Target, a glutathione transferase from Lingula unguis: MPTYKLYYFNAKGNAEITRLVFAAAGVEYEDIRFKDRDDWLNNYKHLSPTGQCPFLDVDGKKIGQSLAIARLVAREHGLYGESNMDGAMIDQVLYTLDDLTKPLIDWHFEKDEAKKAEKEKKLAEETLPESMQRLDKLLKGNGSKGYFAGNKLSIADLAVFNQCSGLVVKFPKCMDKCKELPAFIDRIKALPKIADWLAKRPQTDF

Starting design, a 79-residue minibinder: SAREIVEALLNAPSDSFQIALNALEYFGVDLDETEAAIEEMRARVRSSPSAGSPAASSRLLALAMMDDQVDRMRRRRAR

Modelled complex:
């Protein structure tokens, strides 16, 4: 079993997907969290292969880029499907999640209060419900097995849980037209290893 | 403006902060102006009456994450 050290700020951020993969796999790792900016700059940045974080040390070899890290761990520990097709379906989910970025940015940075209210309404009533229905369709399309790809848990499931759980807090009706996705989120949250991690992880603002 | 974007990121809800952080690359901001805005905001947080509070620590952490994002963007644009 490799020795893993994950390096990031004391935040969920770009590292939480990898922490969820470690938790789901039941794999031990050192969860190294920088105390502040000076700690990062003085003690850790020079260790990073790209000068950026997160990065992962695997038996002394270092890798950067958050999704490369998460996919490496997922592949090593059986959370990346069993076939090339499973891997492709996983990647499809990850790219589908990325499609949410532009509408959220457009809304968040709108300065005109009337236009911002219009964008928020469209986001709540159209854009997010449609995006959630697309994810719901992908989930159902895998034979209603409760996973986005293959017959078992993968990084795709963890990524959907990680990204969509927070959106429902701000936009509580975004999954109202989904058939399987709400129960899916609850089921991932209730997985013993995930529930244990969620209970014990440091509480952070982001 | 770069200042407005940095300020909006500091006020982002926790559930959308990571998506909003990627906004710096989406908007194609001027990196020098963005770094200057981050430094200005860091100085304001450090000199405020509430310096040292949990809220101030959270804001300083968000600014450090923005530093890392700007560094990532600078490397990509240098190619």
């Amino acid at each position: 079993m490799p020795t893993y050290k994950l390096y990031y700020f004391n935040a969920k951020g770009n590292a939480e997907i990898t922490r969820l993969v470690f938790a789901a796999a039941g794999v031990e790792y050192e969860d190294i969290r920088f105390k502040d900016r000076d700690d990062w700059l003085n003690n850790y940045k020079h260790l990073s292969p790209t000068g950026q974080c997160p990065f992962l040390d695997v038996d002394g070899k270092k890798i950067g880029q958050s999704l490369a890290i998460a996919r490496l761990v997922a592949r090593e520990h059986g959370l990346y499907g069993e076939s090339n097709m499973d891997g492709a379906m996983i990647d499809q989910v990850l790219y589908t999640l990325d499609d949410l970025t532009k509408p959220l940015i457009d809304w968040h940075f709108e300065k005109d209060e009337a236009k911002k209210a219009e964008k928020e309404k469209k986001l709540a009533e159209e854009t997010l419900p449609e995006s959630m229905q697309r994810l719901d369709k992908l989930l159902k399309g895998n034979g209603s097995k409760g996973y986005f790809a293959g017959n078992k848990l993968s990084i795709a499931d963890l990524a959907v849980f990680n990204q969509c759980s927070g959106l429902v807090v701000k936009f509580p009706k975004c999954m109202d037209k989904c058939k399987e996705l709400p129960a899916f989120i609850d089921r991932i949250k209730a997985l013993p290893k995930i529930a244990d991690w969620l209970a014990k992880r440091p509480q952070t603002d982001f | 403006s770069a200042r407005e974007i940095v300020e909006a990121l500091l006020n982002a809800p926790s559930d959308s902060f990571q998506i909003a952080l990627n906004a710096l690359e989406y908007f194609g901001v001027d990196l020098d102006e963005t770094e200057a805005a981050i430094e200005e905001m860091r100085a304001r947080v450090r000199s405020s009456p509430s310096a040292g509070s949990p809220a101030a620590s959270s804001r300083l952490l968000a600014l450090a994450m923005m530093d890392d994002q700007v560094d990532r963007m600078r490397r990509r644009r240098a190619r």

Binder helices 1 and 2 met a largely nonpolar helical face of the target, formed by T101, L104, I105 and F109. Binder helix 4 covered target F9, A11 and F206 and ran on to a polar edge at R37, K45 and Q52. All structures and effects described here came from prediction, not measurement, and real binding may differ.

## Variant 1: L9->W

With L9->W in the sequence, predicted affinity was about unchanged. The helix 1 leucine had rested against target F109, which the larger tryptophan only grazed. The starting sequence remained the working design.

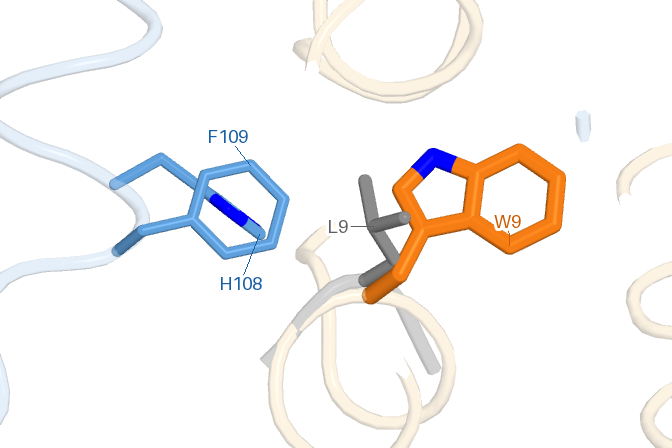
L9->W beside target H108 and F109, with the old side chain gray, the new one orange and target residues blue. Each close-up shows one of several predicted models, with close polar atoms joined by dashes; a bond that most other predictions lack is treated as absent in the text.

## Variant 2: Y26->H

For Y26->H, computed affinity was maintained. On helix 2, tyrosine had touched target K102 and I105 and hydrogen-bonded to D106. Histidine hardly reached I105, while binder N22 gained a hydrogen bond to target N14. The replacement was not kept.

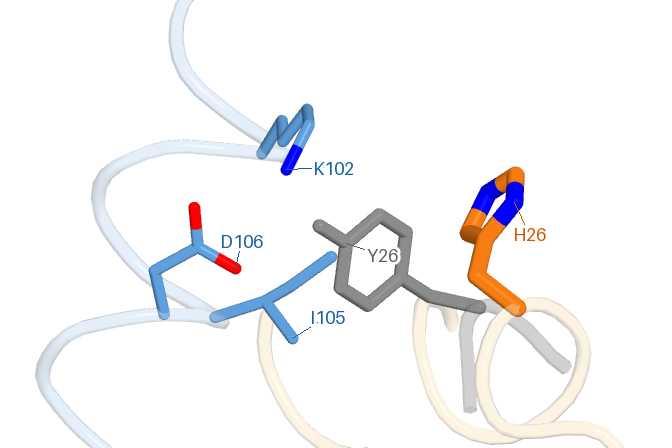
Y26->H with target K102, I105 and D106.

## Variant 3: M65->N

M65->N rendered the binder far weaker in predicted binding and was dropped. The helix 4 methionine had sat among target F9, A11 and F206. The variant could not be placed reliably, but a short polar amide probably suited that nonpolar pocket poorly.

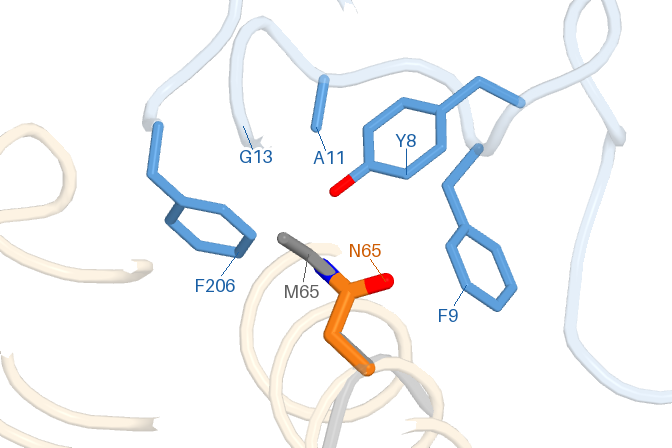
M65->N laid onto the earlier design's pose, near target F9, A11 and F206.

## Variant 4: M65->W

Computationally, the binder carrying M65->W bound much less favorably than the working design, which stayed in place. Again no dependable complex emerged. Nonpolar character was apparently not enough: a bulky, rigid ring may not fit where flexible methionine did.

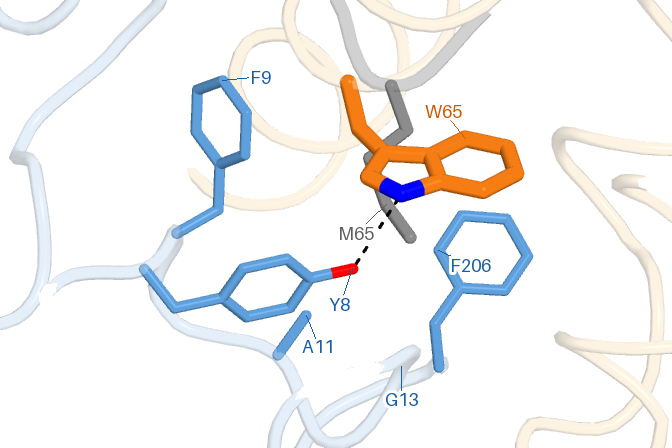
M65->W with target F9, A11 and F206.

## Variant 5: A23->V + R72->S

Under A23->V + R72->S, the modelled interaction was strongly disfavored, and the pair was discarded. Binder A23 had faced target I105 and F109, while binder R72 had lain against target Q52 and hydrogen-bonded to the C53 backbone. With two replacements and no trustworthy pose, crowding by valine could not be told apart from loss of the arginine.

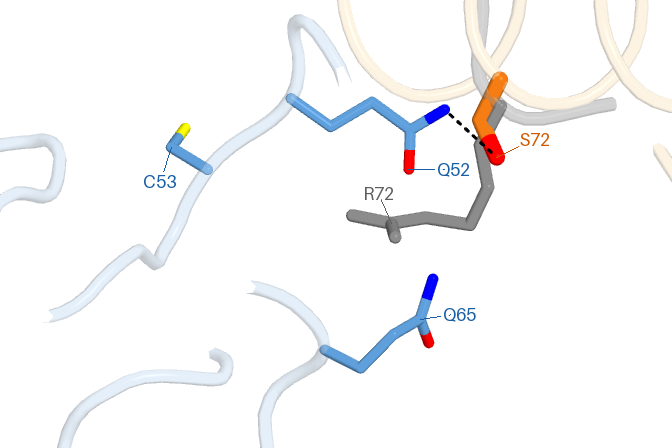
R72->S with target Q52 and C53.

## Variant 6: A23->G

Once A23->G was in the sequence, predicted affinity was much higher, and this became the working design. Glycine gave up alanine's packing against target I105 and F109, only brushing I105. However, binder Q18 gained a hydrogen bond to target Y8, and binder A20 met target H108. Removing the methyl group may have let helix 2 settle better against the target.

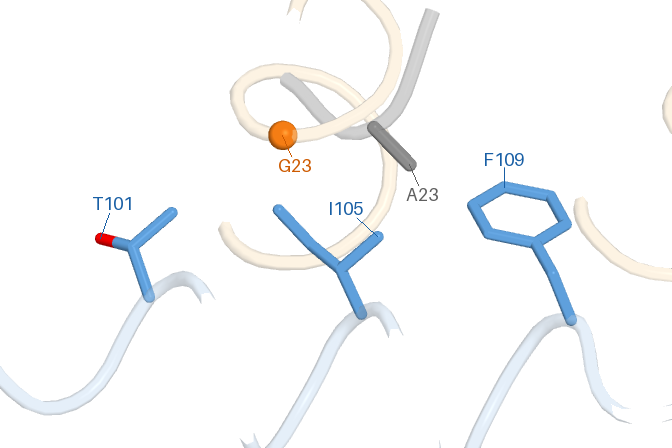
A23->G with target T101, I105 and F109.

## Variant 7: A20->L + S58->K

For A20->L + S58->K, computed affinity improved, and both were carried forward. Where alanine had touched only target H108, leucine also reached L104 and I105, a plausible match of nonpolar surfaces. On helix 4, lysine traded serine's hydrogen bond to target D205 for packing against D205 and F206. Either replacement could have supplied the gain.

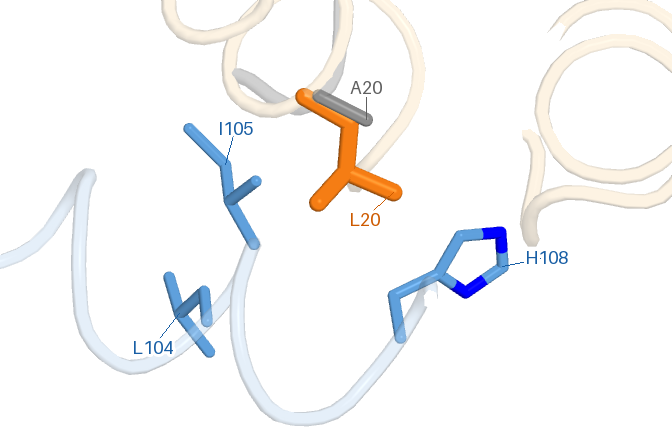
A20->L with target L104, I105 and H108.

## Variant 8: A12->M + F17->S

A12->M + F17->S made the binder less potent in predicted binding, and neither was kept. The loop methionine gained contact with target H108 and F206, but serine lost most of phenylalanine's contact with F206. Binder S14 and Q18 also lost hydrogen bonds to target D205 and Y8, respectively. These losses may have outweighed the added packing.

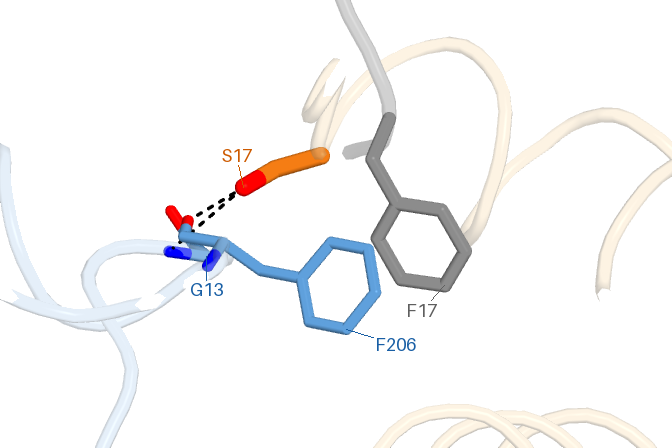
F17->S with target G13 and F206.

## Variant 9: F27->L

In the computation, the binder carrying F27->L bound more favorably than the working design and replaced it. Leucine kept the contacts with target I105 and F109. Along helix 2, binder D15 now reached target G166 and V169, and binder I19 reached target L100. The smaller nonpolar side chain perhaps allowed the whole helix to seat better.

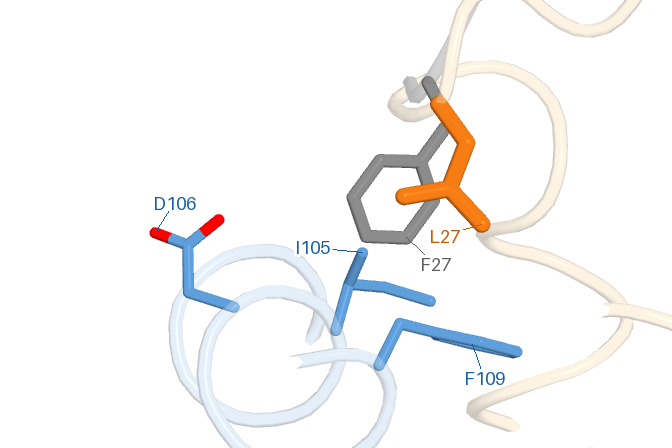
F27->L with target I105, D106 and F109.

## Variant 10: L61->F + A62->R

With L61->F + A62->R, the predicted interaction was strongly disfavored, and the pair was rejected. Phenylalanine added target N10 to leucine's contacts with F9 and F206. Arginine exchanged alanine's contact with target F206 for a salt bridge to D205, and binder K58 made the same switch. New charge pairs may have been poor compensation for lost packing, although the larger ring could also have been responsible.

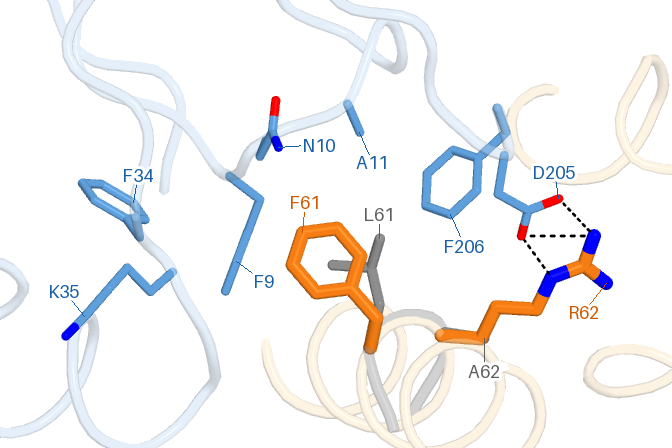
L61->F + A62->R with target F9, N10, D205 and F206.

## Variant 11: R42->W

After R42->W, expected affinity stayed about the same, so arginine was retained. On helix 3, tryptophan still lay against target R37, and that residue no longer had the like charges of binder R42 and R46 nearby. Relieving this apparent repulsion brought no clear benefit.

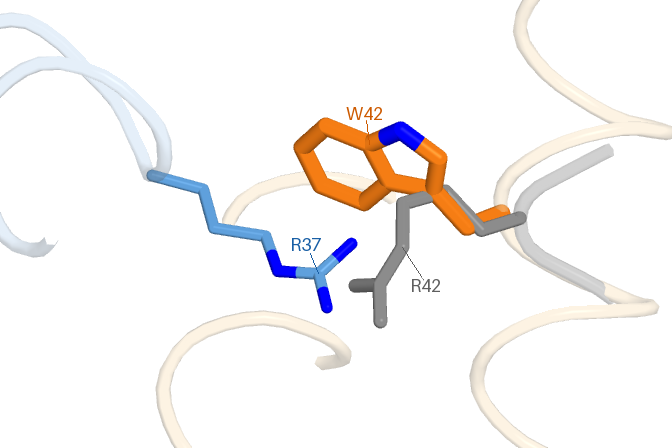
R42->W beside target R37.

## Variant 12: Y26->F + R42->M

For Y26->F + R42->M, modelled affinity held steady, and the working design stood. Phenylalanine kept tyrosine's contacts with target T101 and K102 but lost I105. Methionine, like tryptophan, touched target R37 without bringing a positive charge. Neither the hydroxyl nor the charge seemed decisive.

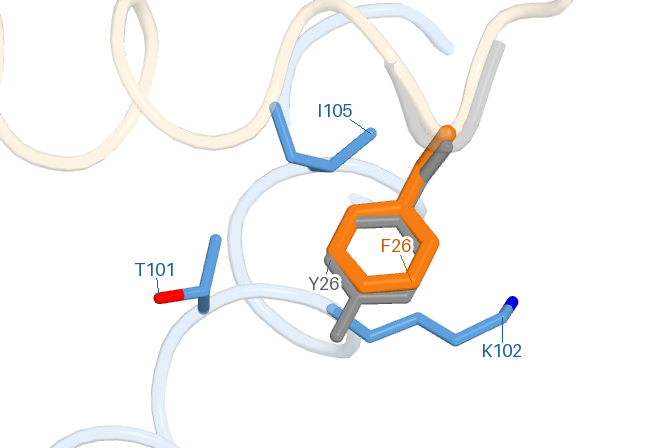
Y26->F with target T101, K102 and I105.

## Variant 13: F17->Y + L20->Q

F17->Y + L20->Q weakened predicted binding and was set aside. Tyrosine preserved the contact with target F206, whereas glutamine kept H108 but lost leucine's reach to L104 and I105. Binder I19 also came away from target L100 and T101. A polar amide on this nonpolar face was a plausible cause, though it was not tested alone.

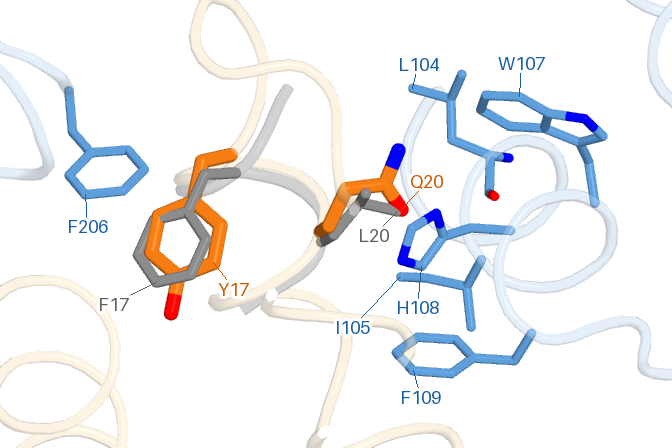
F17->Y + L20->Q with target L104, I105, H108 and F206.

## Variant 14: Y26->R

Computationally, the binder carrying Y26->R bound comparably to the working design, which kept its tyrosine. Arginine still touched target T101 and swapped packing against K102 and I105 for a salt bridge to D98. The position appeared to accept quite different chemistries.

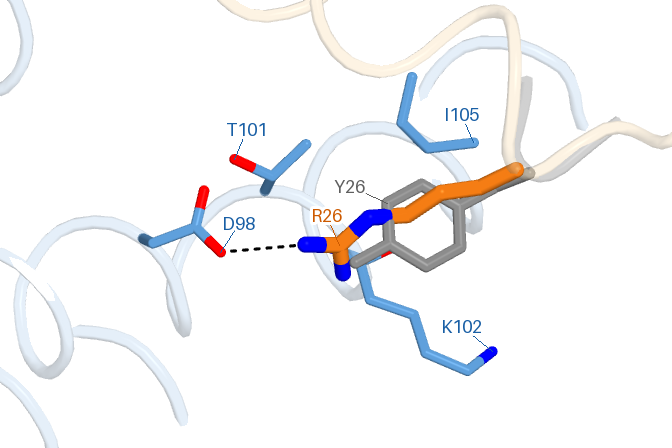
Y26->R with target D98, T101, K102 and I105.

## Variant 15: L20->A + D68->H

Under L20->A + D68->H, the computed interaction was disfavored, and neither was adopted. Alanine touched target H108 and F109 but fell short of L104 and I105. Histidine kept aspartate's contact with target Q52 and its hydrogen bond to the C53 backbone, adding packing against F9, W40 and C53. Binder Q18 lost its hydrogen bond to target N14. The result again suggested that leucine mattered, without clearing histidine.

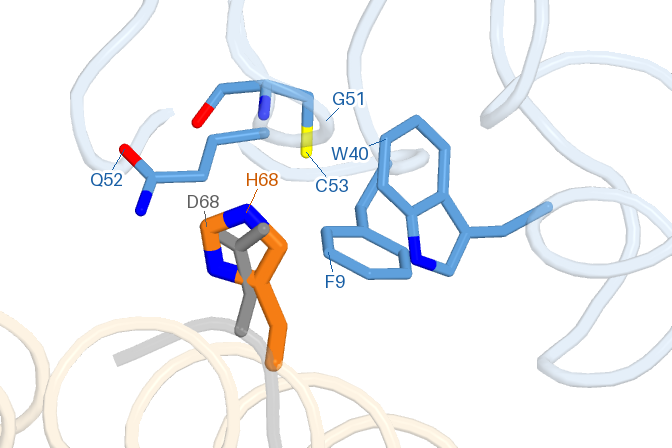
D68->H with target F9, W40, Q52 and C53.

## Variant 16: Y26->T + M65->A

With Y26->T + M65->A in place, predicted affinity was lower, and the pair was dropped. Threonine lost tyrosine's packing, merely skimming target I105. Alanine kept target F206 but lost methionine's contacts with F9 and A11. Since binder position 26 had tolerated other replacements, an underfilled pocket at 65 was the likelier explanation.

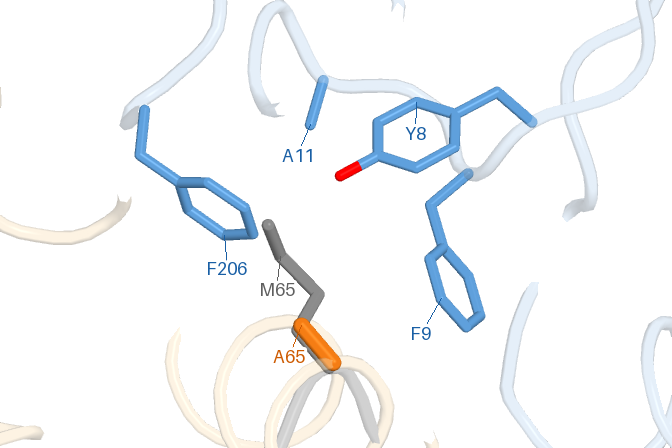
M65->A with target F9, A11 and F206.

## Variant 17: L9->F + L27->H

For L9->F + L27->H, modelled affinity worsened, so both leucines stayed. Each new side chain still touched target F109, but histidine lost I105. Binder I19 also lost target L100 and T101, and binder Y26 lost target I105. The more polar histidine may have unsettled helix 2, although its effect was not isolated.

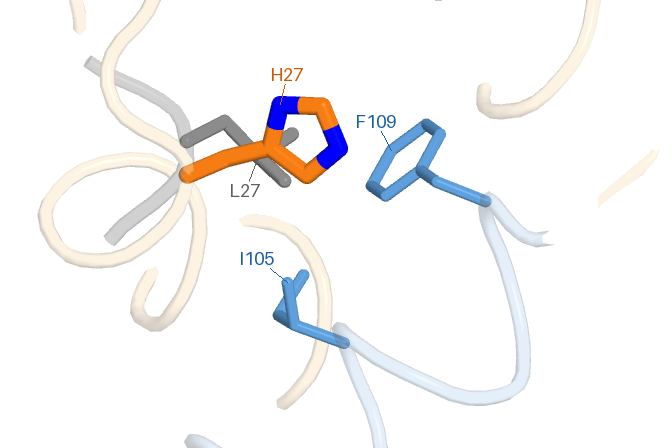
L27->H with target I105 and F109.

## The resulting design

The best design overall carried A20->L + A23->G + F27->L + S58->K. It was predicted to bind far better than the start, with a confidently modelled interface.

Final sequence: SAREIVEALLNAPSDSFQILLNGLEYLGVDLDETEAAIEEMRARVRSSPSAGSPAASKRLLALAMMDDQVDRMRRRRAR

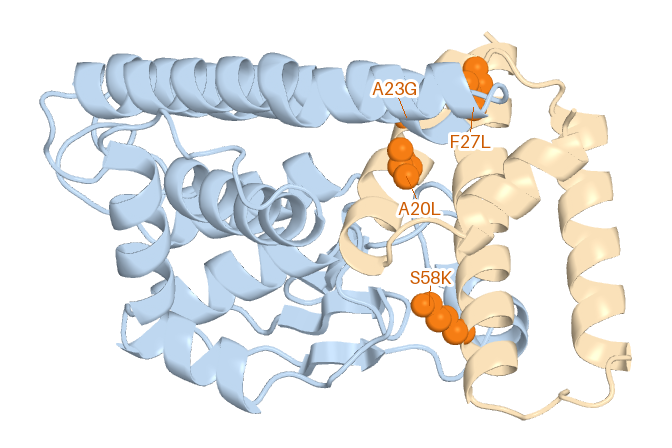
The whole final complex, with the target pale blue, the binder pale orange and side chains that differ from the start as orange spheres.

## What the predictions favored

Against the target helix spanning L100 to F109, the predictions favored a close-fitting binder helix 2, with glycine at 23 and aliphatic side chains at 19, 20 and 27. G23 and L27 each helped alone, whereas the evidence for L20 came from paired replacements. Binder Q18 and N22, never replaced, supplied hydrogen bonds to target N14, and Q18 also to Y8.

Around target F9, A11 and F206, the favored arrangement was flexible, nonpolar methionine at binder position 65, alongside F17, K58, L61 and a small A62, these last tested only in pairs. Binder D67 and D71 formed salt bridges with target R37 and K45 but were not varied. Binder positions 9, 26 and 42 appeared tolerant.

The predictions argued against a polar or very bulky residue at binder position 65. Less directly, they argued against alanine at 20 or 65, polar residues at 20 or 27, serine at 17, and added bulk at 23, 61 or 62.